# A minibinder against a DUF1287 protein

The binder covers a surface made mostly of loops on a DUF1287 domain-containing protein from Rhodobacterales. This surface mixes aromatic and aliphatic side chains with arginines and exposed backbone groups. All structures here are computed rather than measured, so read every effect on binding as a prediction.

Target sequence: MGLRRLAFVLAALAATPALADPLAQAAAEQVGVTVIYDPAYVGLEFPGGDVPRDRGVCTDVSIRALRDAHGIDLQLAVNRDMKADFGAYPALWGLSTTDRNIDHRRVPNLETLLRRIGAAGEPSDDPDDFAPGDIVSWRLAGSGLPHVGIVAEGRSADGARPLVTHNIGRGTRTEDILFDHDMVLRARLDAAARDRLRALAQ

Starting binder, 84 residues: MLKKIRLSKEDEEDIKEEILEIYLRHQEEVPEDDLFYYEIEYFNDGGDIQIIYTDVDDGEENDRILREMKREIEELIERKRRER

This is the structural model for those sequences.
Amino acid sequence: MGLRRLAFVLAALAATPALADPLAQAAAEQVGVTVIYDPAYVGLEFPGGDVPRDRGVCTDVSIRALRDAHGIDLQLAVNRDMKADFGAYPALWGLSTTDRNIDHRRVPNLETLLRRIGAAGEPSDDPDDFAPGDIVSWRLAGSGLPHVGIVAEGRSADGARPLVTHNIGRGTRTEDILFDHDMVLRARLDAAARDRLRALAQ
Amino acid sequence: MLKKIRLSKEDEEDIKEEILEIYLRHQEEVPEDDLFYYEIEYFNDGGDIQIIYTDVDDGEENDRILREMKREIEELIERKRRER
Repeated sequence: MGLRRLAFVLAALAATPALADPLAQAAAEQVGVTVIYDPAYVGLEFPGGDVPRDRGVCTDVSIRALRDAHGIDLQLAVNRDMKADFGAYPALWGLSTTDRNIDHRRVPNLETLLRRIGAAGEPSDDPDDFAPGDIVSWRLAGSGLPHVGIVAEGRSADGARPLVTHNIGRGTRTEDILFDHDMVLRARLDAAARDRLRALAQ
Repeated sequence: MLKKIRLSKEDEEDIKEEILEIYLRHQEEVPEDDLFYYEIEYFNDGGDIQIIYTDVDDGEENDRILREMKREIEELIERKRRER
């Protein structure tokens, strides 16, 4: 009687939940699954190669997130783009040809690919410039080693900063580190950027 | 810094896990916001071990960690060579 006058079904009208970003969600699902940082060089299957999922390096968070969220194989995408234009990629390792076991697992190569597909923007110190699923790279403030992670759905305890899902030596964690290192780029994979990656990875 | 040793396939997998255990123990001495990195390649006719130290430093402590890890890895490799 009076309940029908409410007209509102609270469950149906109360929520317009924000959709979780698929890439941020796929990265978050690695927390507690990837528990070891293992920097050893490994021969991989090609395409679709990976090491056991309980271990990896920082790039594997992004590689696995793209595979899981979007069906995009960065091993294949990096290999094909490097073969098309090897000279566009960093000459940091003294190599004269591609190595499909590791090229996609090196942060400077991912930075180059992200720039070449038009997904990368300049670093920012403004928390509002970042969204969940953004790929961010740094040089670590201490060692200067290259590092990469994915902006998470969550924010720091004071709400001021986006969190990052990454593996920096102790397994995949979501942590407040976005502004703790020397940022190199931030990249956003919109539909066009994902289509360009798929075209390389198909 | 490179040391080569011929390994059977079974010995290669075992030594990789033992090196990983050595690495992970030394990584615990590094601040949680930084990384101690190394790179090891293994071939059918032996392993090439490269250790890339981190520039976290205050030089002295991280150089000590790198030297200690290198010593432990070299001792492990020498022990495996003798056991064959």

Initially, the binder's first helix lies against target I36 through P39, the following loop reaches target R170 and R173, and its second strand runs beside target Y41. Each design modifies the baseline, meaning the best design so far.

## D34N

What happens when binder loop residue D34 becomes a neutral asparagine?

The change is predicted to be strongly advantageous. D34 rests against target G142 and S143 and hydrogen-bonds to S143, whereas N34 has no lasting target contact. Elsewhere, binder E41 gains contact with target W93, and binder Y42 meets target A40 and hydrogen-bonds to the backbone of P39. Releasing the loop may let the second strand settle more favorably. D34N joins the baseline.

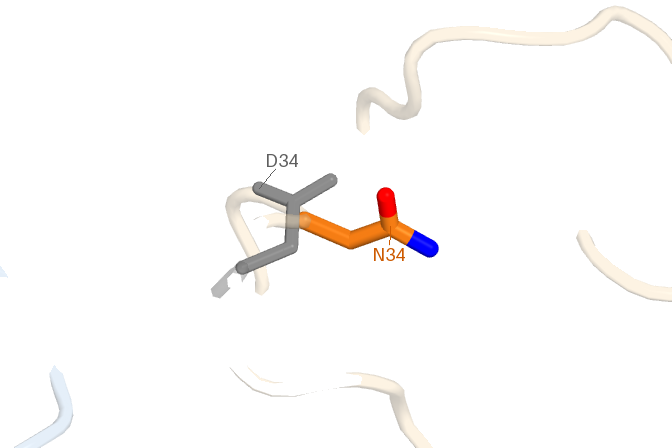
D34N is shown with the old side chain gray and the new one orange; target residues, blue in close-ups, are too distant to appear here. In every panel, a dashed line is a polar contact in that particular model; the text counts only contacts that most of the models share.

## N44I

Can isoleucine replace N44, in the loop after the binder's second strand?

This is predicted to be severely damaging. N44 makes a backbone-to-backbone hydrogen bond with target W93 and also bonds to the backbone of G94. With isoleucine, the binder has no reliable placement. A side chain branched so near the backbone may resist the shape this loop needs.

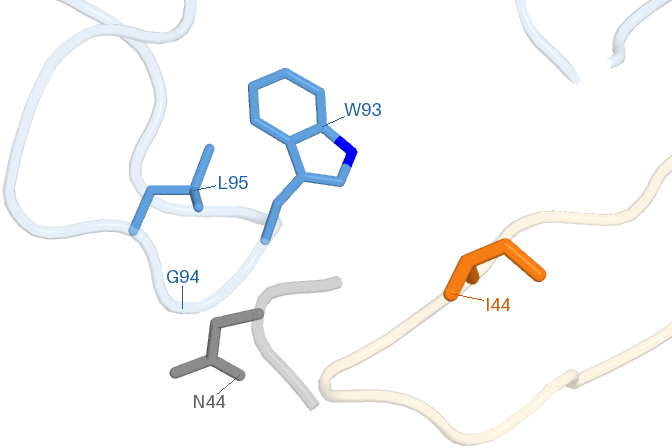
N44I is overlaid on the earlier pose beside target W93, G94 and L95.

## Y42N

How does the design fare if Y42, on the binder's second strand, shrinks to asparagine?

Y42N is predicted to be tolerated, with essentially no change. Tyrosine touches target A40, Y41 and I102 and hydrogen-bonds to the backbones of P39 and Y41. Asparagine gives up those bonds and the A40 contact, but keeps the other packing and a bond from its own backbone to target R106. The ring appears dispensable, though the baseline keeps Y42.

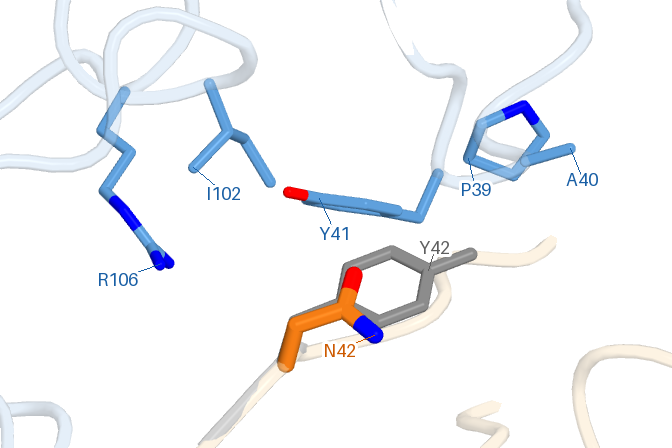
Y42N appears with target P39, A40, Y41, I102 and R106.

## Y42I

What about isoleucine at the same binder position?

Here the change is predicted to be highly damaging. No dependable complex emerges to compare with tyrosine's contacts. Isoleucine generally suits strands, so the trouble may be a wholly nonpolar side chain beside the target's backbone groups.

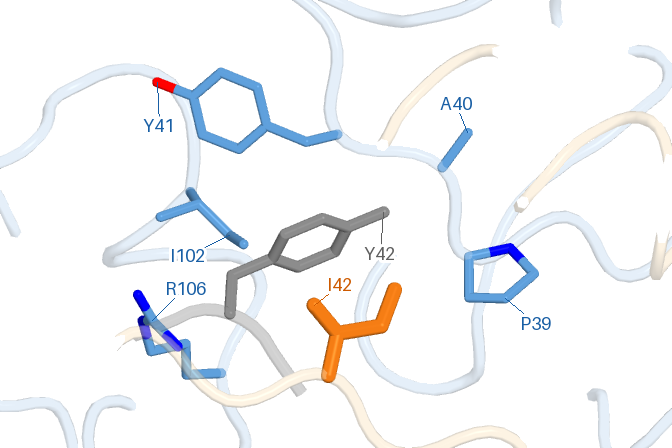
Y42I is laid onto the earlier pose near target P39, Y41 and I102.

## Y42W

Does the larger ring of tryptophan suit binder position 42?

Tryptophan is predicted to be severely damaging. The binder's position becomes uncertain, so new contacts cannot be read. The double ring may fit poorly where tyrosine lies against target A40, Y41 and I102.

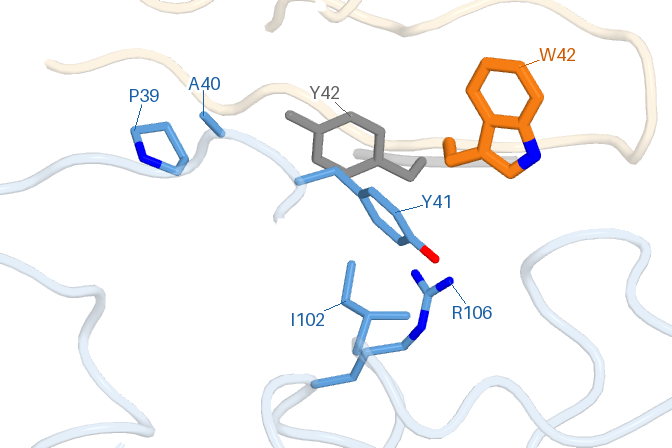
Y42W is superimposed on the earlier pose by target A40, Y41 and I102.

## Y42F

What if binder Y42 loses only its hydroxyl?

Even this is predicted to be strongly damaging, leaving no convincing bound arrangement. Phenylalanine cannot make tyrosine's side-chain hydrogen bonds, yet asparagine manages without the bonds to target P39 and Y41. One reading that fits all these variants is that the site prefers a polar-tipped side chain to a largely hydrophobic one.

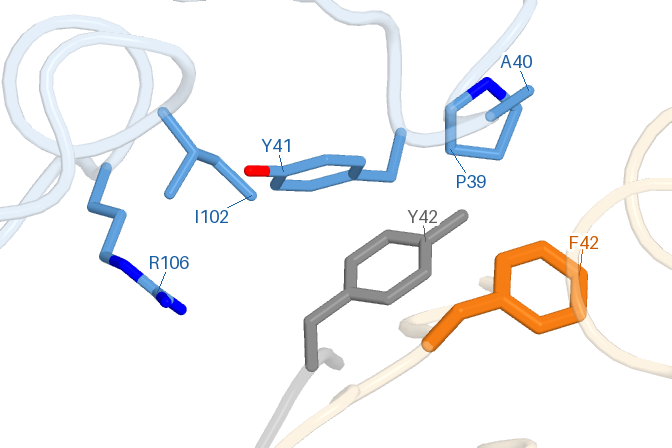
Y42F is placed in the earlier pose with target P39, Y41 and R106.

## E39I

What follows from replacing E39, on the binder's second strand, with isoleucine?

The replacement is predicted to be very damaging. In the baseline, E39 hydrogen-bonds to target Y37 and lies against both that tyrosine and L145. The variant cannot be positioned confidently, perhaps because isoleucine offers packing without a hydrogen-bonding group.

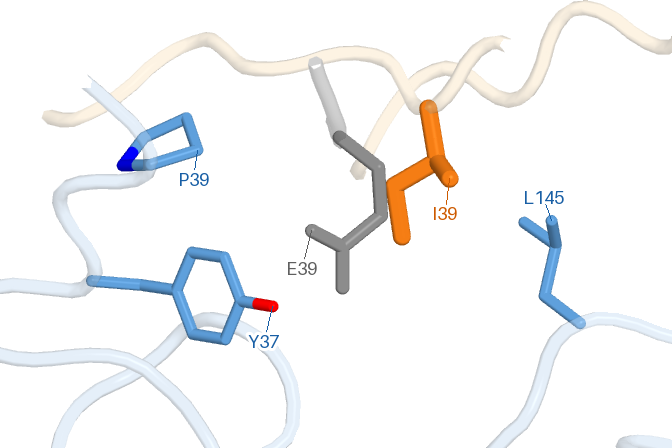
E39I is shown with target Y37, P39 and L145.

## F36L

Can leucine stand in for F36 on the same binder strand?

F36L is predicted to be strongly damaging. F36 only grazes target I168 and G169, and L36 holds no steady contact, but the whole binder shifts. Binder Y23 and Q27 lose their bonds to the target G169 backbone, and binder K16 leaves target A40. Instead, binder Y23 meets target Y37 and P39, and binder L24 meets target I36. The phenylalanine may help set the binder's orientation.

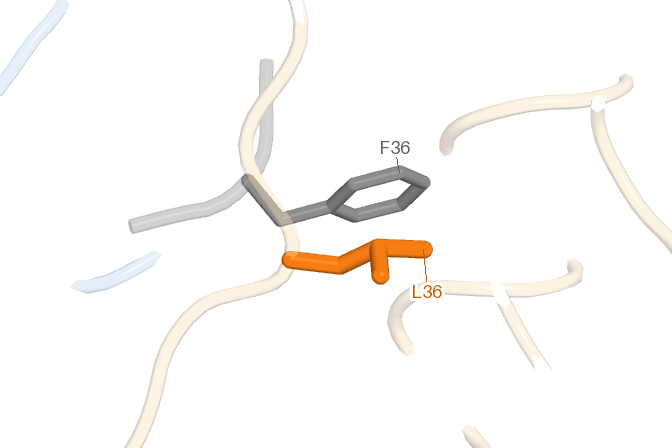
F36L is shown with the old binder laid onto the new pose and no target residue near enough to draw.

## N44M

How does flexible, unbranched methionine do at binder position 44?

It is predicted to be severely damaging. The hydrogen-bonded arrangement at target W93 and G94 gives way to an uncertain complex. Branching alone therefore cannot explain this position, and asparagine's compactness or backbone preferences may matter.

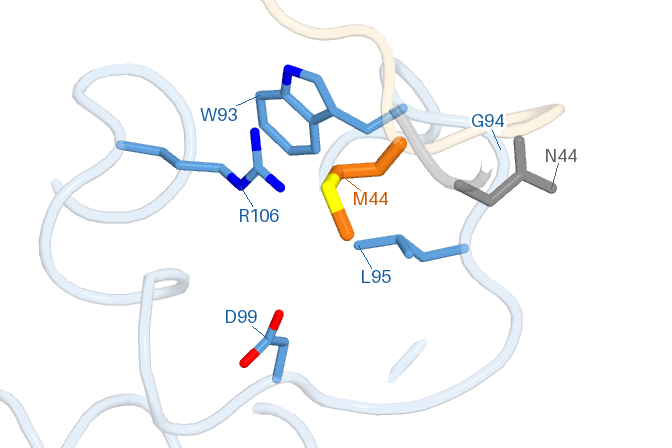
N44M is overlaid on the earlier pose near target W93, G94, L95, D99 and R106.

## N44T

Is small, polar threonine a substitute for binder N44?

Threonine, too, is predicted to be highly damaging. T44 merely brushes target L95, without the bonds to W93 and G94. Binder E41 also loses its packing against target W93, although binder T54 gains contact with target L145. Polarity seems insufficient, which points toward loop geometry.

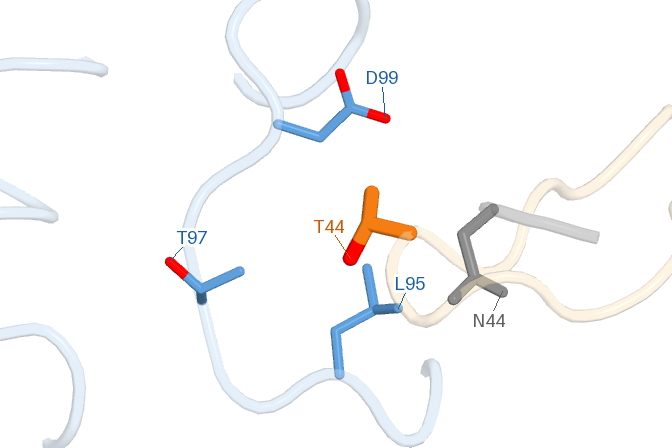
N44T appears in the new pose with target L95, T97 and D99.

## Y23S

What does shortening Y23 to serine do in the binder's first helix?

The shortening is predicted to be strongly damaging. Y23 hydrogen-bonds to the backbone of target G169, while the serine design has no trustworthy placement. Serine retains a hydroxyl but probably cannot carry it far enough.

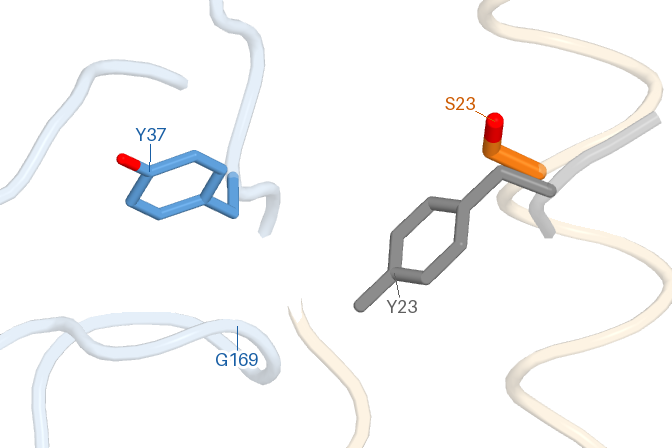
Y23S is drawn beside target Y37 and G169.

## E12S/E32K/E39V

What happens when three binder glutamates, in the first helix, the following loop and the second strand, change together?

The combination is predicted to be very damaging. S12 loses a marginal contact with target Y41. K32 trades a salt bridge to target R173 for glancing contact with R170 and R173, whose charge it now shares. V39 still touches target L145 but loses the bond to target Y37, and binder Q27 loses its backbone bond to target R170. The lost polar interactions are plausible causes, but no single change can be blamed.

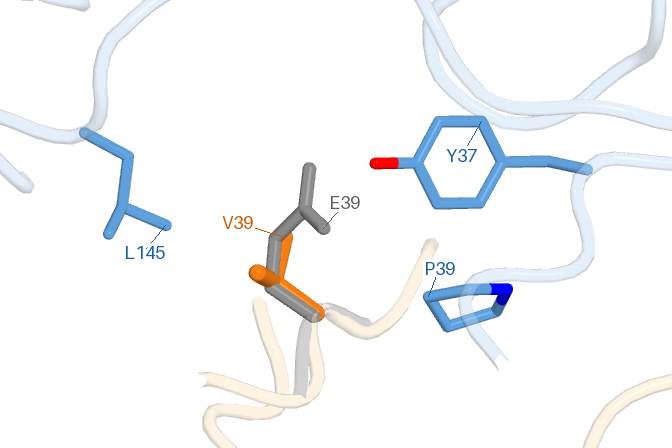
E39V is shown among target Y37, P39 and L145.

## Y23T

Does threonine behave differently from serine at binder position 23?

Like serine, it is predicted to be severely damaging, and no reliable complex results. Its hydroxyl also sits close to the backbone, consistent with a need for tyrosine's reach toward target G169.

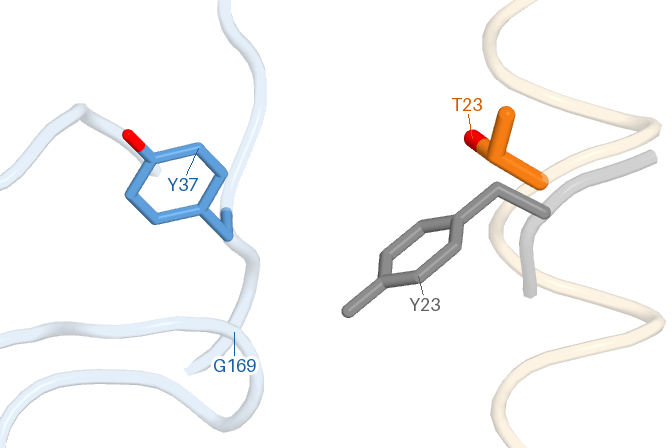
Y23T is laid onto the earlier pose beside target Y37 and G169.

## I52L

What comes of swapping I52 for its isomer leucine on the binder's third strand?

The swap is predicted to be tolerated, leaving the design about level with the baseline. I52 touches target S143 and L145, while L52 has no persistent contact, so that packing seems to contribute little. The baseline retains I52.

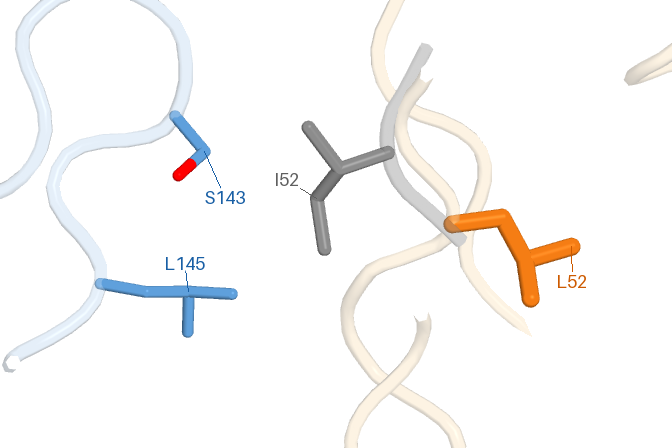
I52L appears with target S143 and L145.

## K16F/Y23W/Y37F

How do more hydrophobic aromatics fare in the binder's first helix and second strand?

Together they are predicted to be strongly damaging. In the baseline, binder K16 touches target A40, binder Y23 bonds to target G169, and binder Y37 nestles against target Y37, L140 and I168. The variant's placement is too uncertain to show which change is responsible. The baseline still carries only D34N.

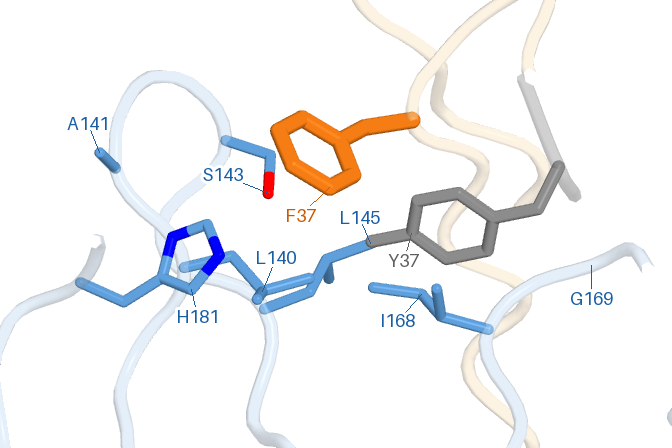
Binder Y37F is overlaid on the earlier pose near target L140, S143, L145 and I168.

## I15S/N44G/D55Y

What results from combining serine in the binder's first helix, glycine at loop position 44 and tyrosine in its third strand?

This set is predicted to be advantageous. Position 15 has no steady target contact before or after. G44 keeps the backbone bond to target W93 while losing G94, and Y55 reaches target G142, where D55 had no stable partner.

New hydrogen bonds link binder P31, Y37 and D45 to target R170, S143 and S96, respectively. Bonds from binder Q27 to target R170 and binder E41 to target W93 disappear, as does packing between the two chains' Y37 residues.

Glycine and asparagine both adopt backbone angles that are difficult for isoleucine, methionine and threonine, which could explain the pattern at position 44. The gain cannot be assigned to one change, and all three enter the baseline.

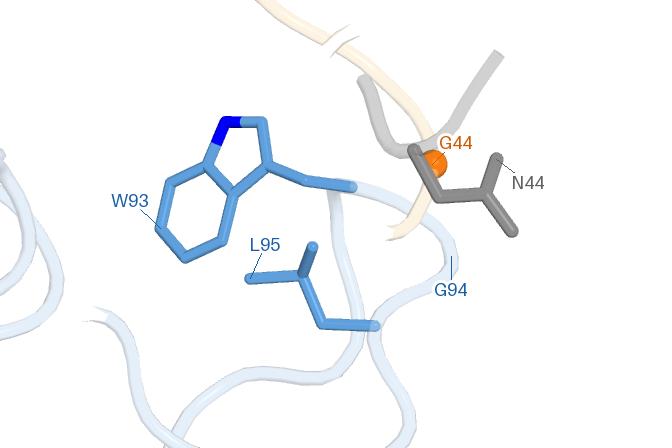
N44G is shown beside target W93, G94 and L95.

## L20K

What if L20, in the binder's first helix, becomes lysine?

Lysine is predicted to be damaging. L20 rests against target I36 and D38, whereas K20 forms a salt bridge with D38 but sits near the target's positive R55. Binder Y55 gains contact with target S143, while binder K16 leaves target A40 and binder Y42 loses its bond to target P39. Repulsion and lost packing probably outweigh the salt bridge, and L20 stays.

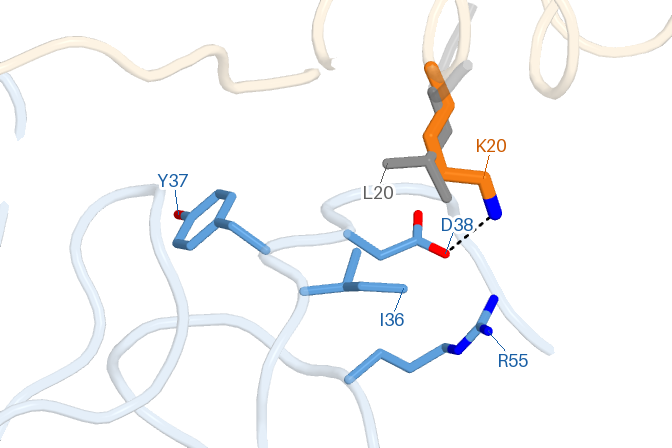
L20K appears with target I36, Y37, D38 and R55.

## I15S/D34N/N44G/D55Y

The best design carries these four changes, which together are predicted to be strongly advantageous over the start, and its interface is modeled with confidence.

Final binder: MLKKIRLSKEDEEDSKEEILEIYLRHQEEVPEDNLFYYEIEYFGDGGDIQIIYTYVDDGEENDRILREMKREIEELIERKRRER

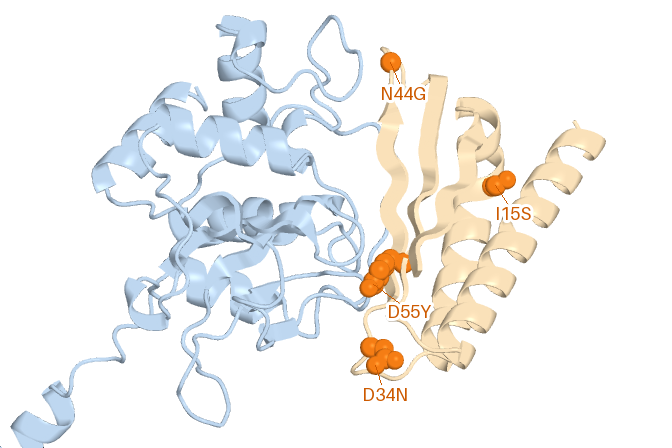
The final complex shows the target in pale blue and the binder in pale orange, with side chains that differ from the start as orange spheres.

## What this target wants

Along the binder's helix, the predictions favor nonpolar L20 against target I36 and the long reach of Y23 to target G169. In the next loop, they favor asparagine over aspartate at 34 and, less certainly, an acid at 32 facing target R170 and R173.

On the second strand, they favor phenylalanine at 36, glutamate at 39 bonding to target Y37, and polar-tipped tyrosine or asparagine at 42 beside target Y41 and I102. Binder position 44 does best when its backbone bonds to target W93, as with asparagine or, alongside I15S and D55Y, glycine.

The predictions disfavor lysine at 20, short side chains at 23, leucine at 36, threonine at 44, and hydrophobic replacements at 39, 42 or 44.